# Mutating a nanobody against a Deinococcus immunity 22 family protein

Target, an immunity 22 family protein from Deinococcus: MSLNQPDIVTLWVLRTDAPETVAALFTTPYTEDGDATPSAFMEAYRLPGYDEDFAELHLGGTAEALIQAAASTWRTLDEQALSRLPTGAWNGLYLLSGQAGDEWTAPERRPPMPHGEVQIGEVVFRLVDSCHVLVRP

Starting nanobody, numbered sequentially along the chain: QLQLVESGGGLVQPGGSLRLSCEASGSSFRGYVMAWYRQAPGKQRELVAWISSGGYPDYADSVKGRFTISRDNAKNTVYLQMNSLRPEDTAIYYCAAFTVRPGSNEHHWGKGTPVTVSS

Predicted complex (target, then binder):
Amino acid sequence: MSLNQPDIVTLWVLRTDAPETVAALFTTPYTEDGDATPSAFMEAYRLPGYDEDFAELHLGGTAEALIQAAASTWRTLDEQALSRLPTGAWNGLYLLSGQAGDEWTAPERRPPMPHGEVQIGEVVFRLVDSCHVLVRP
Amino acid sequence: QLQLVESGGGLVQPGGSLRLSCEASGSSFRGYVMAWYRQAPGKQRELVAWISSGGYPDYADSVKGRFTISRDNAKNTVYLQMNSLRPEDTAIYYCAAFTVRPGSNEHHWGKGTPVTVSS
């Protein structure tokens, strides 16, 4: 198996003055019967359940620096994401790797993913895009 | 368990400088965002500065240009260099560490170190 495998990375930027609140936005609470319920992030972006082992959260500095660091794992992520980076004082990054990203950002998807800024708690998110990348070992 | 201990606080005149240290023990803090918060009497605790696991800092507007956060992963220590101190900087300063694992709510806090800026 080649160590450089194709993948799809769906990328959000975020901005916050309350970094301690960010990770909890991705918690999937359980009912007394043991059923998972959507995280606040999943609800806001109308996402189905996904495997959180393929999610990465990066906080601090600028989104440009964070994207450049992530490109060490996902080749060409920086080339694709930096050109599409919306204006703003972004200081965090959320990435989902995995094949389902094309379905989430497809223009025919119903309901469509929110575009523009989305506030969840003390955090403002904005979808950047789904990027087709090569995974480095 | 990650434990955080602050030191370096004290009394200083306006315009002076202090360097706060926060040493982590019990485990490595390498994978955490490290932060300094402060709380003045009668006020809510506020974020002062934070630094990513990769060393990228960010600051509250009220301290930009005067305060510098840094980390030394080999010593499990984070620092806050505070220059040009003002009476408004008087507070208890807390060191904090946060996970960046989505869905985790792991927070660690020190007990605080007092800083007083007065004539």

All structures and effects on binding described here were predicted by computation rather than measured.

## D58Y+S104L+H107Y

For the D58Y+S104L+H107Y mutant, the predicted affinity declined relative to the starting nanobody. The mutations put larger, more hydrophobic side chains in CDR2 (position 58) and CDR3 (104 and 107). Neither nanobody could be placed reliably on the target, so contacts could not explain the decline, and the starting sequence remained the current lead.

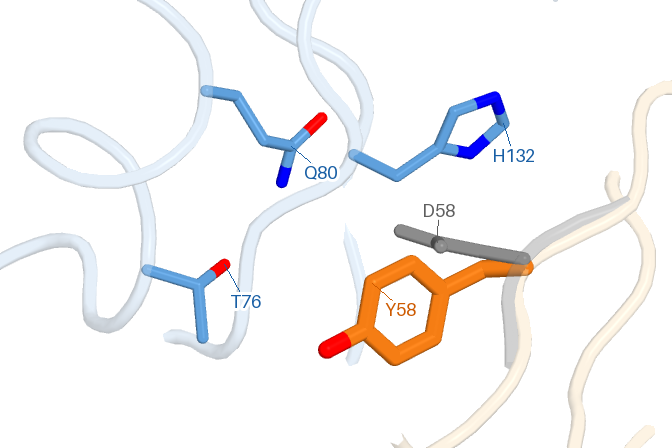
D58Y near target Thr76, Gln80 and His132, with the old binder overlaid on the new pose (old side chain gray, new orange, target residues blue). Throughout, dashed lines are the polar contacts of just the one model drawn; the discussion ignores those that don't recur across predictions.

## P57R+D58G+S104T

In the presence of P57R+D58G+S104T, modelled binding appeared diminished. CDR2 became more positive and potentially more flexible, while CDR3 gained a methyl group. No dependable binding geometry emerged, and the mutations were dropped.

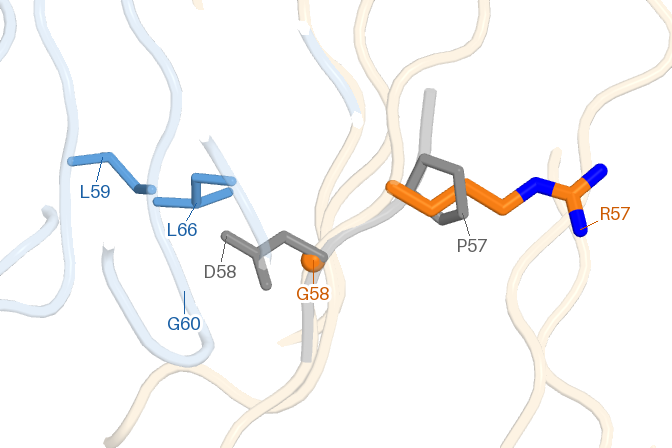
D58G and P57R with target Leu59, Gly60 and Leu66, the old binder overlaid on the new pose.

## P57L+F98Y+S104D

P57L+F98Y+S104D was predicted to make the nanobody bind worse. Leucine replaced a rigid CDR2 proline, and CDR3 acquired a hydroxyl and a negative charge. The complex stayed too uncertain to interpret, and the current lead was kept.

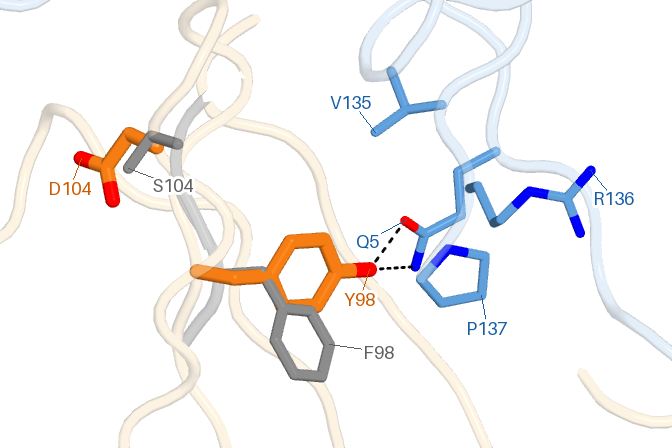
F98Y and S104D with target Gln5, Val135, Arg136 and Pro137, the old binder overlaid on the new pose.

## Y56S+V100W+S104F

With Y56S+V100W+S104F, predicted binding went down. Removing an aromatic ring from CDR2 and adding two aromatic residues to CDR3 produced no trustworthy interface, so the mutant was set aside.

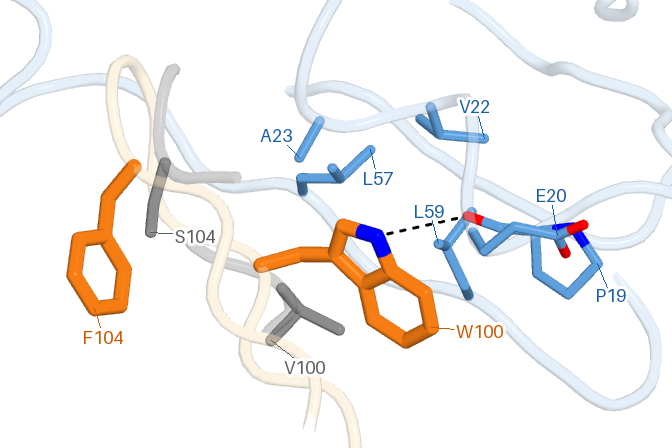
V100W and S104F with target residues including Pro19, Glu20, Ala23 and Leu59.

## S52D+V100A+H107N

Applied to the current lead, S52D+V100A+H107N was predicted to be detrimental to binding. It added an acid to CDR2 and shrank two CDR3 side chains. The nanobody's placement remained unresolved, and the combination was discarded.

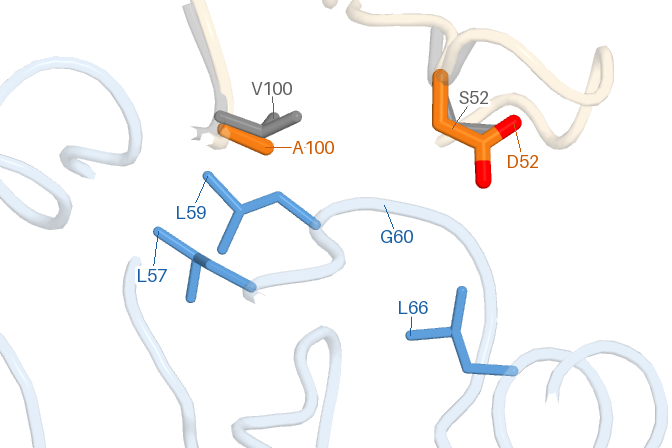
V100A and S52D with target Leu57, Leu59, Gly60 and Leu66.

## Y56M+V100W

Modelling Y56M+V100W indicated impaired binding. Tryptophan at CDR3 position 100, now paired with a flexible methionine in CDR2, again gave no convincing complex. Neither mutation was tested alone, and neither was kept.

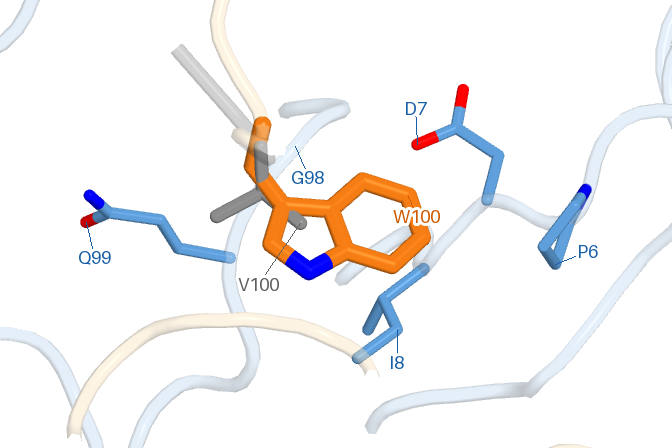
V100W with target Pro6, Asp7, Ile8, Gly98 and Gln99, the old binder overlaid on the new pose.

## W50A+D58Q+F98R

For the W50A+D58Q+F98R mutant, the computed affinity declined. CDR2 lost a large aromatic side chain and a negative charge, while CDR3 traded a phenyl ring for a positive charge. There were still no reliable contacts to compare, and the starting sequence stayed in the lead.

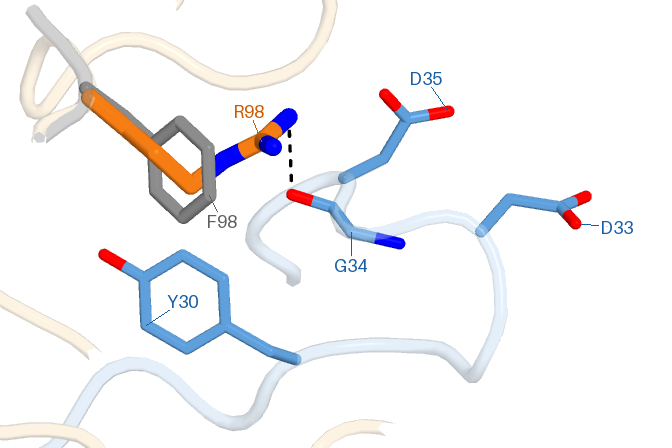
F98R with target Tyr30, Asp33, Gly34 and Asp35, the old binder overlaid on the new pose.

## V33L+D58N+T99S

In the presence of V33L+D58N+T99S, predicted binding appeared greatly enhanced, and this mutant became the current lead. For the first time, the nanobody adopted a credible position on the target. In CDR1, Leu33 rested against Leu59 on a target strand. In CDR2, Asn58 lay against target Gly60 and hydrogen-bonded to the backbone of Gly61 in the same loop. In CDR3, Ser99 only grazed target Ala23.

Leucine reaches farther than valine and may have filled a hydrophobic gap. Asparagine resembles aspartate in size but is neutral and can donate hydrogen bonds, which plausibly suited exposed backbone. Because the three mutations came together, none could take sole credit.

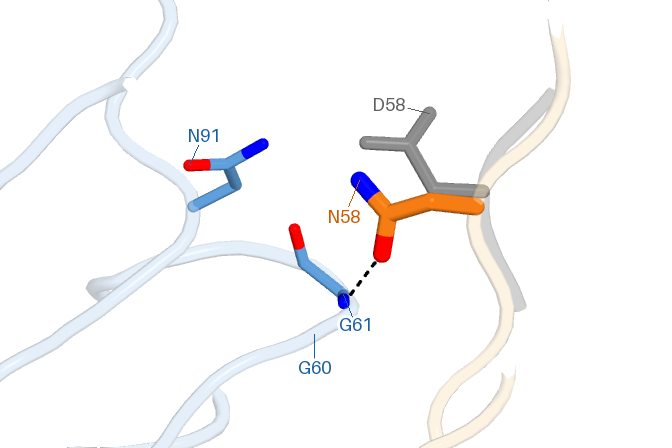
D58N with target Gly60, Gly61 and Asn91.

## G31L+Y56G+H107N

G31L+Y56G+H107N was predicted to make the nanobody bind better, and all three mutations were carried forward. In CDR2, Tyr56 had leaned on target Gly61, Ala65 and Leu66. Gly56 gave up that packing but formed a main-chain hydrogen bond with the backbone of Gly61, while binder Ser52 gained a bond to the backbone of target Leu59. Removing the ring may have let CDR2 settle closer.

In CDR3, His107 had packed against target Glu20 and bonded to its backbone, whereas Asn107 only brushed it. CDR1 position 31 made no consistent contact as either glycine or leucine. The combination thus improved despite losing some side-chain contacts.

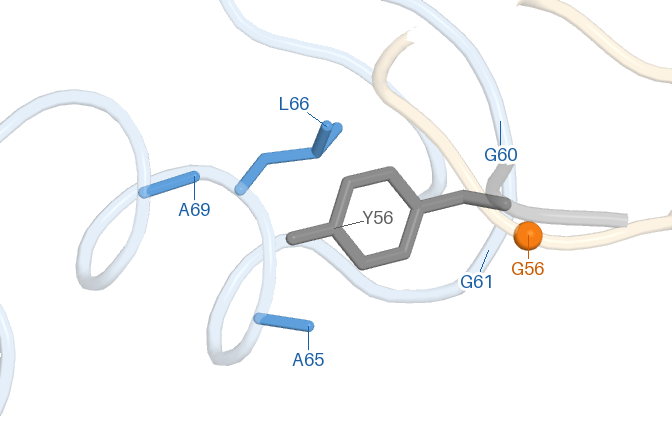
Y56G with target Gly60, Gly61, Ala65, Leu66 and Ala69.

## S52N+N105T

With S52N+N105T, predicted binding went up, and the mutant became the current lead. Binder Ser52 had bonded to the backbone of target Leu59. Asn52 bonded to the backbones of both Leu59 and Gly60 and also packed against Gly60, consistent with the longer reach of its amide. In CDR3, Asn105 had skimmed target Ala24, and Thr105 skimmed Ala24 and Thr27.

Elsewhere, binder Val100 gained packing against target Leu59, while the hydrogen bonds from binder Gly56 to target Gly61 and from binder Gly103 to target Thr27 disappeared. Asn52 offered the likelier explanation for the gain, although it was not tested alone.

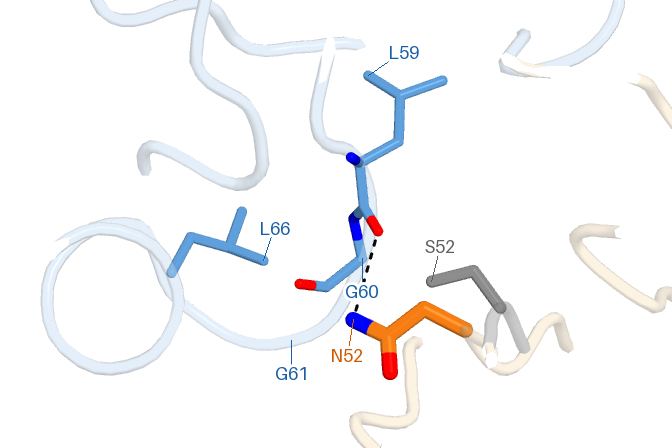
S52N with target Leu59, Gly60, Gly61 and Leu66.

## G56L+N58S+P102Y

Applied to the current lead, G56L+N58S+P102Y was predicted to be highly detrimental to binding and was rejected. Beforehand, binder Gly56 had lightly touched target Gly60 and Gly61, Asn58 had bonded to that loop, and Pro102 in CDR3 had nestled against target Phe26, Leu57 and Tyr94. The mutant could no longer be positioned reliably.

Serine may have been too short to replace the amide, or tyrosine too large for the spot occupied by proline. Bulk at position 56 was a weaker explanation, since an earlier lead had accommodated tyrosine there.

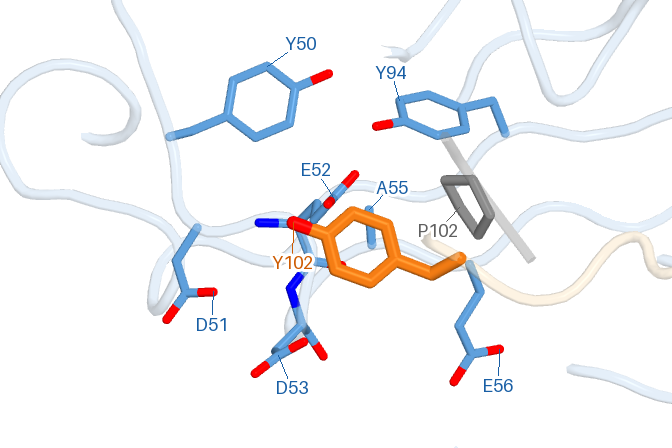
P102Y with target residues including Glu52, Ala55, Glu56 and Tyr94, the mutant overlaid on the earlier design's pose.

## N52S+G56Y+N58D

Modelling N52S+G56Y+N58D indicated severely impaired binding, so the current lead stood. These mutations restored three starting CDR2 residues. The backbone bonds from Asn52 and Asn58, and the light contact from Gly56, gave way to an ill-defined complex.

Ser52 and Tyr56 had both been present in the first well-placed lead, so suspicion fell on Asp58, whose charge may be poorly tolerated against target Gly60 and Gly61. Binder Leu33 and Ser99 were still present and did not suffice to preserve the pose.

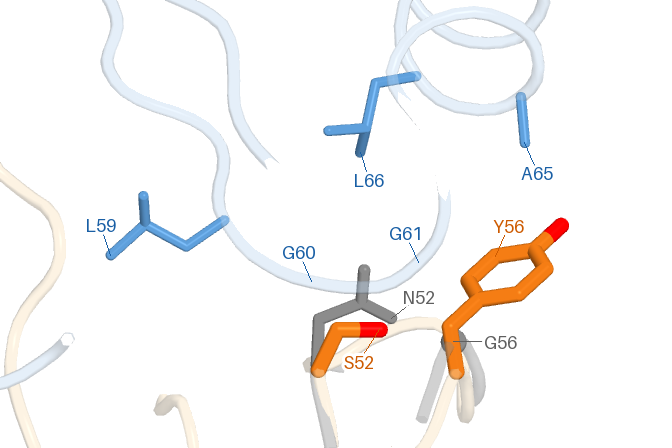
N52S and G56Y with target Leu59, Gly60, Gly61, Ala65 and Leu66.

## F98Y+R101L

For the F98Y+R101L mutant, the predicted affinity declined sharply, and neither CDR3 mutation was kept. Binder Phe98 had packed against Pro19 and Glu20 on a target helix, but Tyr98 retained only Glu20. Position 101 grazed target Ala23 as either arginine or leucine, and binder Gly103 regained its bond to target Thr27.

The added hydroxyl may have pushed the ring off Pro19, or the lost positive charge may have mattered against this acidic target. The modest contact changes did not fully explain so large a drop.

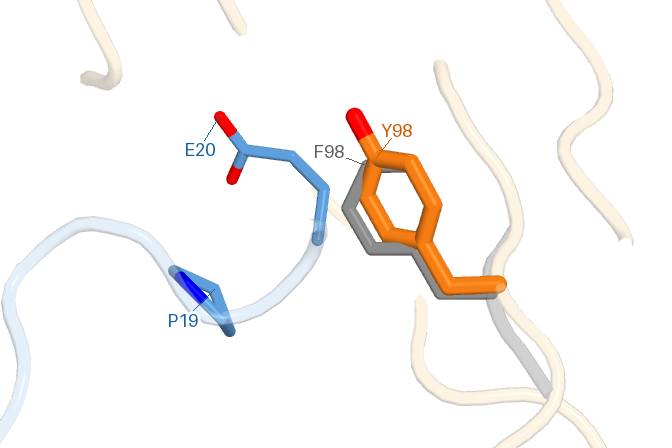
F98Y with target Pro19 and Glu20.

## F98K+G103M

In the presence of F98K+G103M, modelled binding appeared greatly diminished, and the mutant was dropped. In the current lead, Phe98 covered target Pro19 and Glu20, and Gly103 bonded backbone to backbone with target Ala23. The mutant had no dependable pose.

Lysine might seem a natural partner for Glu20, but it lacks phenylalanine's flat packing surface. Methionine may also have crowded the target helix or restricted a CDR3 conformation that glycine allowed.

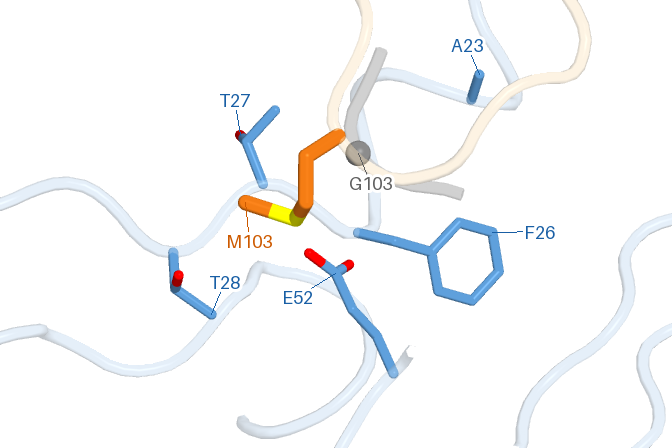
G103M with target Ala23, Phe26, Thr27, Thr28 and Glu52, the mutant overlaid on the earlier design's pose.

## W50Q+V100T+T105S

W50Q+V100T+T105S was predicted to make the nanobody bind far worse and was not carried forward. In CDR2, Trp50 had spanned target Pro19, Leu59, Gly60 and Asn91, whereas Gln50 scarcely reached Pro19 and Gly60. In CDR3, Thr100 kept valine's contact with target Leu59, and Ser105 still skimmed target Ala24 but no longer Thr27.

The losses spread. Binder Tyr37 lost its bond to target Glu20, Leu47 its packing against target Pro19, and Asn52 its bond to target Leu59. Regained bonds from binder Gly103 and Asn107 to target Thr27 and Glu20, respectively, did not compensate. Removing the broad indole ring probably loosened the surrounding interface, though the other mutations may have contributed.

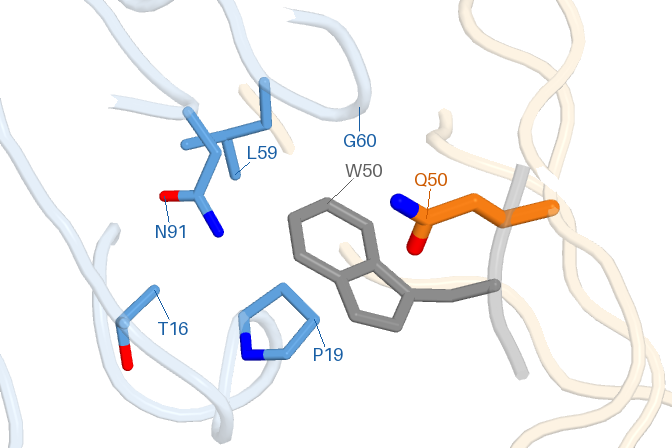
W50Q with target Thr16, Pro19, Leu59, Gly60 and Asn91.

## G31L+V33L+S52N+Y56G+D58N+T99S+N105T+H107N

The best design overall carried these eight mutations. It was predicted to bind far better than the starting nanobody, with moderate confidence in its interface.

Its sequence: QLQLVESGGGLVQPGGSLRLSCEASGSSFRLYLMAWYRQAPGKQRELVAWINSGGGPNYADSVKGRFTISRDNAKNTVYLQMNSLRPEDTAIYYCAAFSVRPGSTENHWGKGTPVTVSS

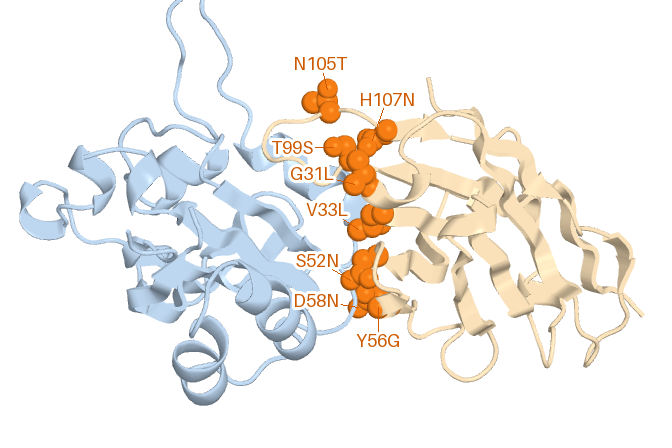
The whole final complex, with the target pale blue, the binder pale orange and the side chains that differ from the start as orange spheres.

## What the predictions favored

The predictions favored hydrophobic cover over target Pro19 and Leu59. Binder Leu33 and Trp50 bridged both, Leu47 and Phe98 added to the packing at Pro19, and Val100 met Leu59. Framework Tyr37 hydrogen-bonded to target Glu20, and the compact binder Pro102 fitted against target Phe26, Leu57 and Tyr94.

They also favored bonds to the target's backbone. Neutral amides at binder positions 52 and 58, alongside glycine at 56, suited the target stretch from Leu59 to Gly61. The main chains of binder Gly103 and Ser104 bonded to target Ala23 and Ala24.

The changes to avoid, all inferred from combined mutations, were replacing binder Asn58, shrinking Trp50, making Phe98 more polar or charged, and adding bulk at 102 or 103.